A minibinder against a DUF192 domain-containing protein

A phenylalanine stood out from the greasy N-terminal helix of the target, a DUF192 domain-containing protein from Chitinophagaceae. The starting design, a helical minibinder of 91 residues, surrounded that ring and reached across to neighbouring strands and loops. All structures and changes in binding described here came from computation, not experiment.

Target sequence: MNKLVITFCILLLSSVASAQPTEVQAKKLQGYFFSGSDAMLKDGPNCFVITKKQEFEKLFGKGRADTPNFSKEWMLVLLMPATKKDIQLEFNRISMKAGTFVEVYCDFNKLRGKMLTYETNPIAVCTIPRFEKVKTINFYEERKKGLELVTSVEVKH

Starting binder: HLTEEQKANLRELYEIARRADQGDPAAERELDSIFNEVVRVTKALGLPDHEILGGAQYVLFLVSELVPPAESDRMYRFQWKRFREAVPANN

In silico complex, binder last:
């Protein structure tokens, strides 16, 4: 087996055996509605990490009094394309691994009732503290078969 | 703490990745071969995909600490993108 493969695997396994994830404190928010272009959205789950006011305004519009202080916080957004399905999106848990990686565990499949008479963009929003060493935030969908990576978002500082 | 041998190996991996990022086809094949083998071995050991992904991010972070700061973010992102694409390819 290649020495580079061996080194990578040993270090990978070391991180799994020794890294104890810590909970990230999230502030769940209400009252946000998607105001951006549907062209911003792919089919299925969409996940955003908002680190700057300009990014926030693309999703929610300008001049909002409820704009986070992005010098201290990041905003995480779960978002679906327009649908008549009454989908409740949830942040199930958020954890930090090795001080550099945030993992967000999400539910995109919780239906709350009958079809709506109009389309909406299902949405869930939270803020987390800004972490200077975090490079990547992974969004996982919790499914019955296990965790599935939805997307990996690189954090712009 | 990394041993000197581990550091040398991670620097060698970085050099392969740098040539791959520049479009060297032999380096691209070598990098993908390394990542596919890592995924195959870790799956054979019984790790679920999210642990393989998280552990690999840690290793690529260690690589990024050994390289010039001006290149570290770009090269981390390049390697991470290729690694995470290897996980479903080896199911």
């Amino acid at each position: 087996m290649n020495k580079l493969v061996i080194t990578f695997c040993i270090l990978l396994l070391s991180s799994v055996a020794s890294a104890q994830p810590t909970e990230v404190q999230a502030k769940k928010l209400q009252g946000y509605f998607f105001s951006g272009s549907d062209a911003m959205l792919k089919d299925g789950p969409n996940c955003f990490v908002i680190t700057k006011k300009q990014e926030f305004e693309k999703l929610f519009g300008k001049g909002r009094a409820d704009t986070p202080n992005f010098s201290k916080e990041w905003m995480l957004v779960l978002l679906m394309p327009a649908t008549k399905k009454d989908i409740q999106l949830e942040f199930n848990r958020i954890s930090m691994k090795a001080g550099t990686f945030v993992e967000v565990y999400c539910d995109f499949n919780k239906l709350r009732g009958k079809m709506l008479t109009y389309e909406t963009n299902p949405i869930a929003v939270c803020t987390i503290p800004r972490f200077e060493k975090v490079k990547t935030i992974n969004f996982y969908e919790e499914r019955k078969k296990g965790l599935e990576l939805v997307t990996s978002v690189e954090v712009k500082h | 703490h990394l041993t000197e041998e581990q550091k040398a190996n991670l620097r060698e991996l970085y050099e392969i990745a740098r040539r791959a990022d520049q479009g060297d086809p032999a380096a691209e094949r070598e990098l993908d071969s390394i990542f596919n083998e890592v995924v195959r071995v870790t799956k054979a050991l019984g790790l679920p995909d999210h642990e393989i992904l998280g552990g690999a991010q840690y290793v690529l972070f260690l690589v990024s600490e050994l390289v010039p700061p001006a290149e570290s973010d770009r090269m981390y992102r390049f390697q991470w993108k290729r690694f995470r694409e290897a996980v479903p390819a080896n199911n």

Each round swapped residues in the best binder so far, the baseline, and was judged against it.

The first round paired Ile52→Leu with Leu60→Tyr in helix 3. Ile52 had grazed target Leu12, and Leu60 had rested against target Phe8. Predicted binding was reduced. Leu52 remained marginal, while Tyr60 had no lasting hold on the target, so the lost Phe8 contact was the likelier cause.

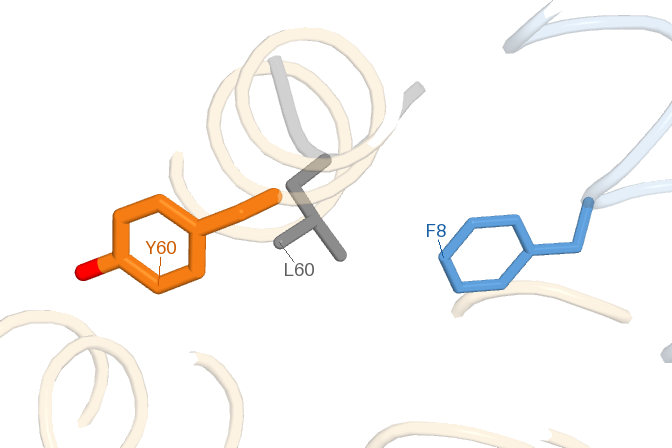
Leu60→Tyr beside target Phe8, with the old side chain gray, the new one orange and target residues blue. Throughout, dashed lines are the polar contacts of just the one model drawn; some don't hold up in repeat predictions, and the text doesn't count them.

Val59→Phe changed a helix 3 residue lying against target Phe8, Leu11 and Leu12. Predicted binding was essentially unchanged, and the swap was dropped. The ring kept Phe8 and Leu11 but missed Leu12. Binder Phe35 reached Phe8 as binder Leu13 and Leu60 left it, suggesting a reshuffle without net gain.

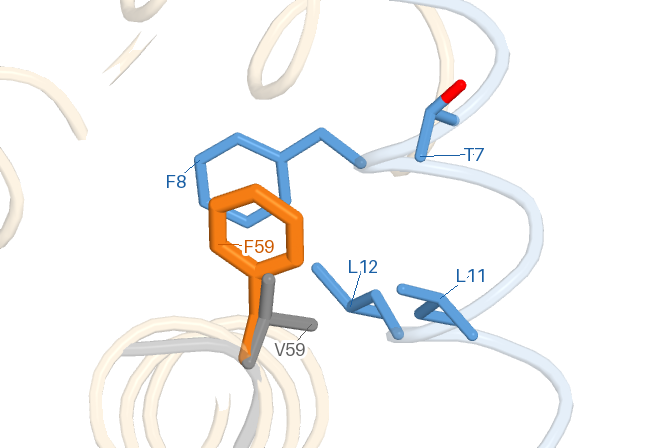
Val59→Phe with target Phe8, Leu11 and Leu12.

In helix 2, Val41→Ile and Thr42→Phe replaced residues touching target Cys9 and Leu12, respectively. The modelled interface held about level, so the baseline stayed. Ile41 added target Met1, and Phe42 spanned target Cys9, Leu12 and Leu13. Binder Leu45 and Leu47 lost that leucine 13, perhaps cancelling the benefit.

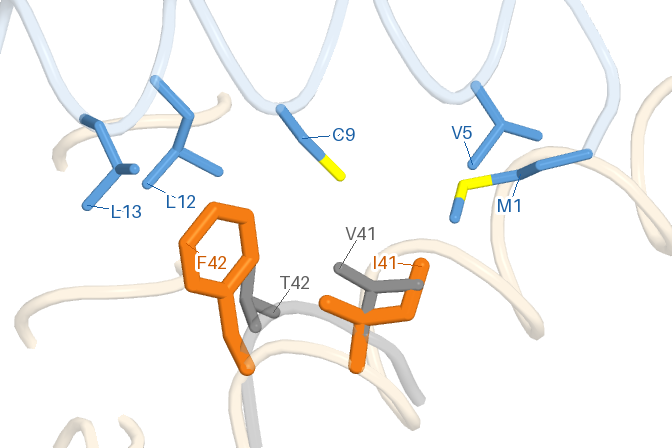
Val41→Ile and Thr42→Phe with target Met1, Cys9, Leu12 and Leu13.

Val38→Phe altered a helix 2 residue nestled among target Val5, Phe8 and Cys9. The modelled interface deteriorated. The ring traded Val5 for Leu12, and binder Thr42, Leu45 and Leu47 lost their contacts with target Leu12 and Leu13. It was probably too bulky for the helices to sit snugly together.

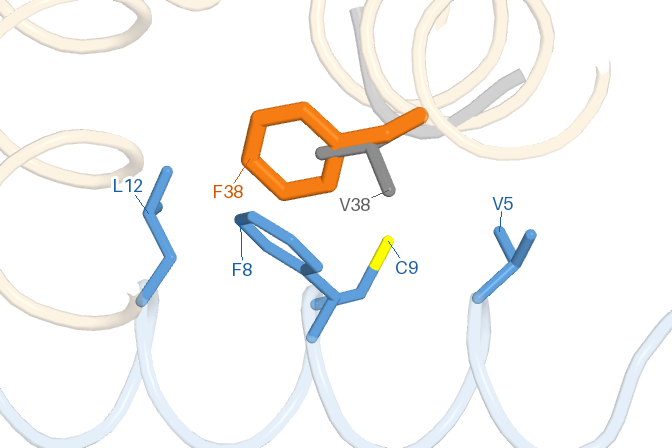
Val38→Phe with target Val5, Phe8, Cys9 and Leu12.

Next came Glu12→Val in helix 1, where the glutamate formed a salt bridge with target Lys3 and leaned on Leu4. Predicted binding hardly moved, and the glutamate was retained. Valine kept only the Leu4 contact, which suggested that the salt bridge contributed little.

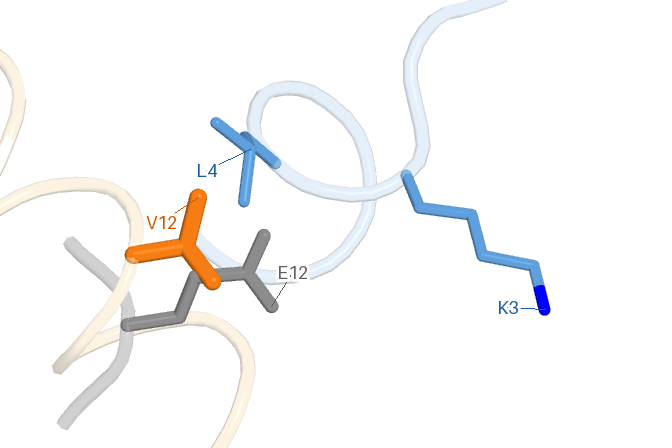
Glu12→Val with target Lys3 and Leu4.

Gly54→Ser and Ala56→Gly came together in helix 3. Gly54 had just brushed target Glu103, and Ala56 had sat against target Phe8. Predicted binding was improved, and the pair entered the baseline. Ser54 hydrogen-bonded to target Lys97 and Glu103, while Gly56 only skimmed Phe8 and Leu12, and binder Phe35 gained contact with Phe8. The hydroxyl's new bonds were a plausible explanation, though neither swap was tested alone.

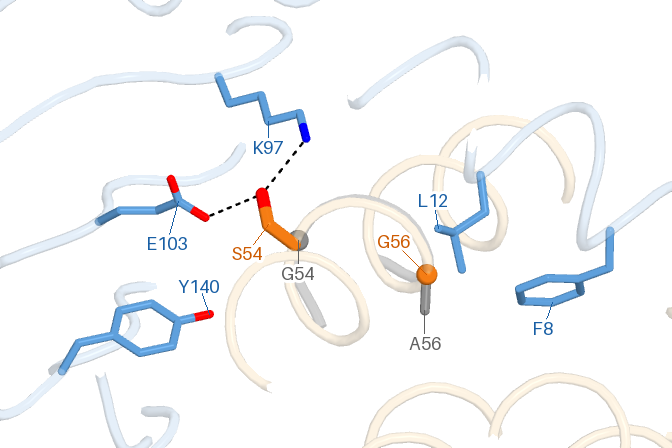
Gly54→Ser and Ala56→Gly with target Phe8, Leu12, Lys97 and Glu103.

Further along that helix, Tyr58→His replaced a ring lying against target Ser15 and Ala98. The modelled interface improved, and His58 was carried forward. It preserved both contacts and added a hydrogen bond to Ser15, probably because the smaller ring placed a nitrogen within reach of the serine.

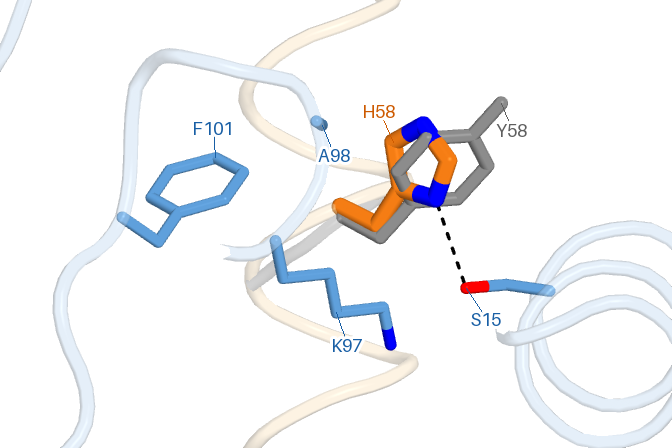
Tyr58→His with target Ser15, Lys97, Ala98 and Phe101.

Leu2→Met, in the binder's opening loop, was combined with Thr42→Asn. The old residues touched target Leu11 and Leu12, respectively. With predicted binding about the same, neither was adopted. Each new residue kept its predecessor's partner, and position 42, having now taken both an aromatic and an amide, looked tolerant.

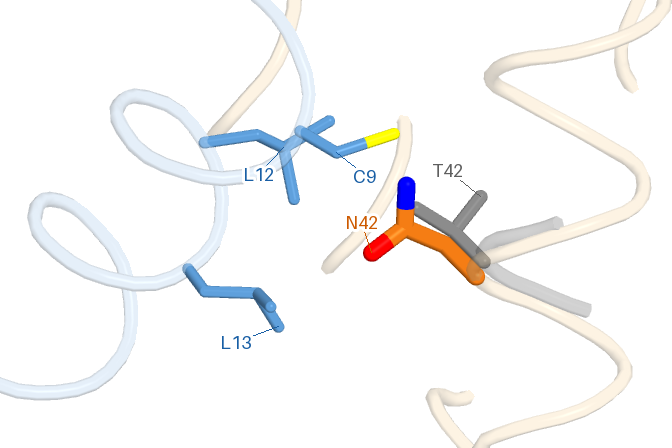
Thr42→Asn with target Cys9, Leu12 and Leu13.

The next round joined Leu47→Val with Gln57→Phe. Leu47, in a loop, had contacted target Leu13; Gln57, in helix 3, had lain against target Phe101 and hydrogen-bonded to Asn138. Predicted binding fell. The shorter Val47 scarcely reached the target helix. Phe57 met target Thr100, Phe101, Lys135 and Thr136 but could not keep the Asn138 bond, and binder Ser54 lost its bond to Glu103. Either swap could have been responsible.

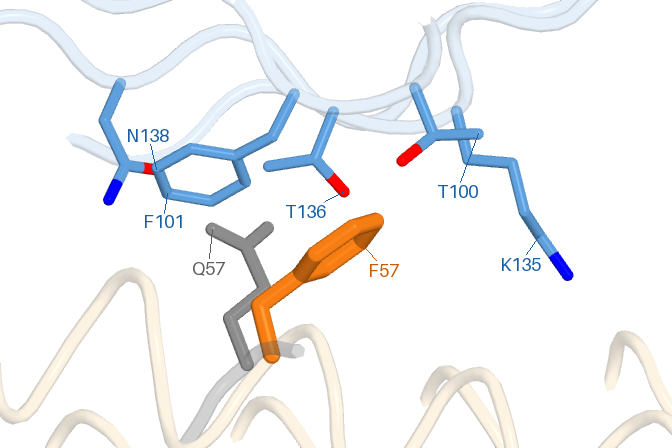
Gln57→Phe with target Thr100, Phe101, Lys135, Thr136 and Asn138.

Leu45→Phe changed a helix 2 contact with target Leu13, and the accompanying His50→Arg a helix 3 contact with target Tyr140 and Leu147. The modelled interface deteriorated sharply. Both new residues kept those partners, and Arg50 added target Tyr105, so the contacts did not explain the loss.

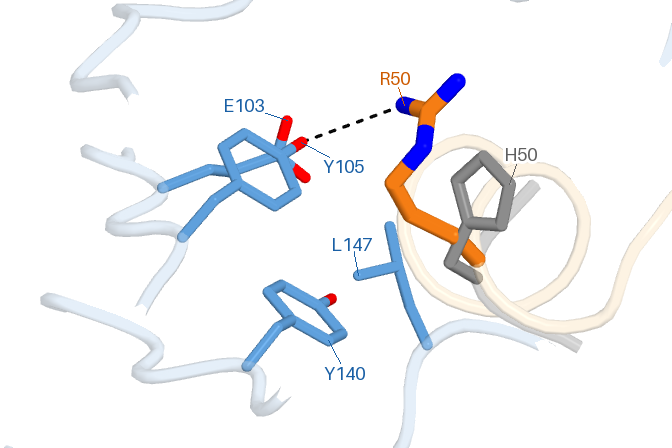
His50→Arg with target Tyr105, Tyr140 and Leu147.

Gly55→Ile was tried with Trp80→Tyr. Gly55, in helix 3, had lightly touched target Leu12, Ser15, Val16 and Lys97, while Trp80, in helix 4, lay against target Ser152 and hydrogen-bonded to it. Predicted binding was greatly reduced. The binder could not be placed reliably, leaving no new contacts to read. A branched side chain may not have fitted where glycine sat so close, but losing the tryptophan could also have mattered.

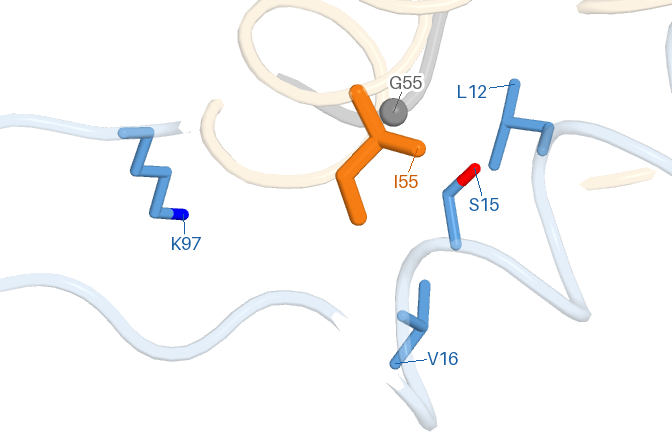
Gly55→Ile with target Leu12, Ser15, Val16 and Lys97.

Ile34→Trp and Gly56→Tyr followed. Ile34, in helix 2, had covered target Leu4 and Val5, and Gly56 had skimmed Phe8 and Leu12. The result was a large drop in predicted binding. Trp34 kept its partners, bonded to the Leu4 backbone and reached Phe8; Tyr56 pressed against Phe8 and Leu12. Binder Phe35 lost Phe8, hinting that the added rings overcrowded this spot.

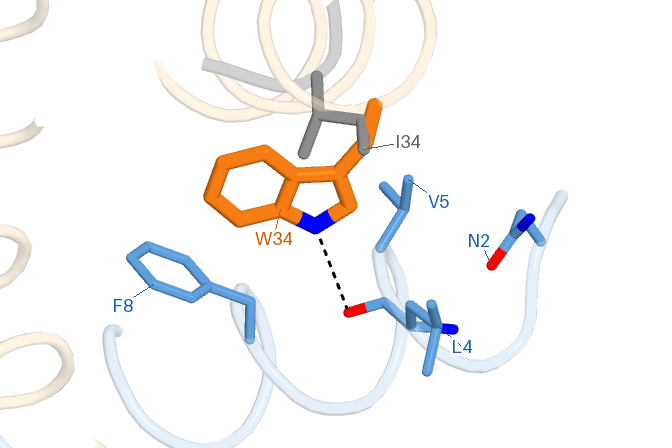
Ile34→Trp with target Leu4, Val5 and Phe8.

In helix 4, Arg77→Tyr replaced a residue that lay along target Glu154 and formed a salt bridge with it. Predicted binding improved, and Tyr77 joined the baseline. It hydrogen-bonded to the backbone of target Lys135 and sat against Lys135, Thr136 and Glu154, while binder Gln57 gained a bond to Thr136. Broader packing and a backbone anchor apparently outweighed the charge pair.

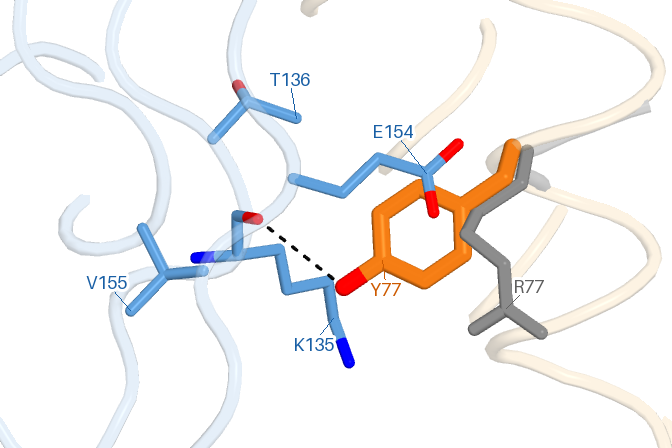
Arg77→Tyr with target Lys135, Thr136 and Glu154.

Gln22→Arg changed a helix 1 residue with no persistent target partner. The modelled interface was much as before, and the swap was set aside. Arginine found no partner either, as suited a position away from the interface.

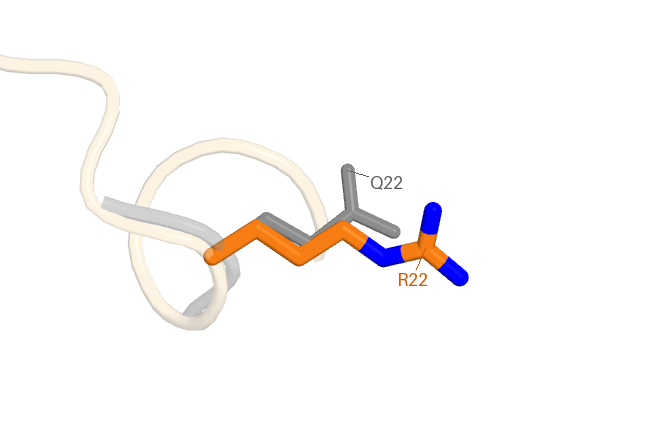
Gln22→Arg, with no target residue near enough to draw.

Leu60→Lys returned to the helix 3 leucine resting against target Phe8. Predicted binding was severely reduced. Like the earlier tyrosine, lysine made no stable target contact, and the bonds from binder Ser54 to Glu103 and binder Gln57 to Thr136 disappeared. A side chain with a polar tip seemed a poor substitute for leucine beside that ring.

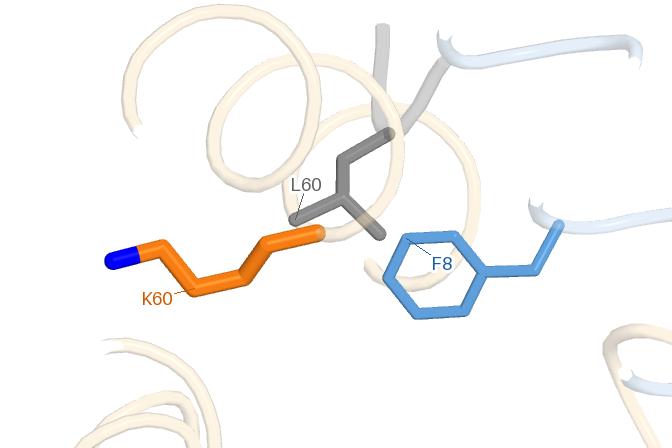
Leu60→Lys beside target Phe8.

The best design carried Gly54→Ser, Ala56→Gly, Tyr58→His and Arg77→Tyr. Its interface was modelled with confidence, and its predicted binding was far better than at the start.

Final binder: HLTEEQKANLRELYEIARRADQGDPAAERELDSIFNEVVRVTKALGLPDHEILSGGQHVLFLVSELVPPAESDRMYYFQWKRFREAVPANN

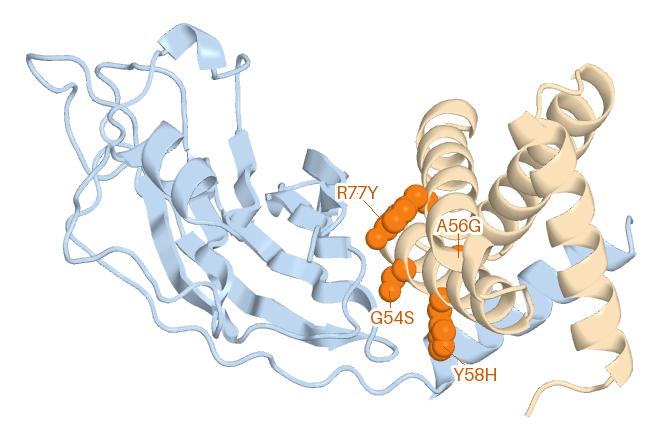
The final complex, with the target pale blue, the binder pale orange and side chains that differ from the start as orange spheres.

For this target, the predictions favored a snug hydrophobic cradle for its N-terminal helix, with binder Val38 and Leu60 beside Phe8 and support from Leu13, Ile34, Phe35, Val59 and Phe83. They disfavored a ring at 38 or lysine at 60 and, from paired swaps only, tyrosine at 60 or added bulk at 34, 45, 50, 55 and 56. Binder positions 12, 22 and 42 looked permissive.

Beyond that cradle, the predictions favored neutral hydrogen-bonding side chains: His58 for target Ser15, Tyr77 for the Lys135 backbone and, less cleanly isolated, Ser54 for Lys97 and Glu103, Gln57 for Thr136 and Asn138, and Trp80 for Ser152. Both salt bridges tested appeared dispensable, and extra contact gained through size alone brought no predicted benefit.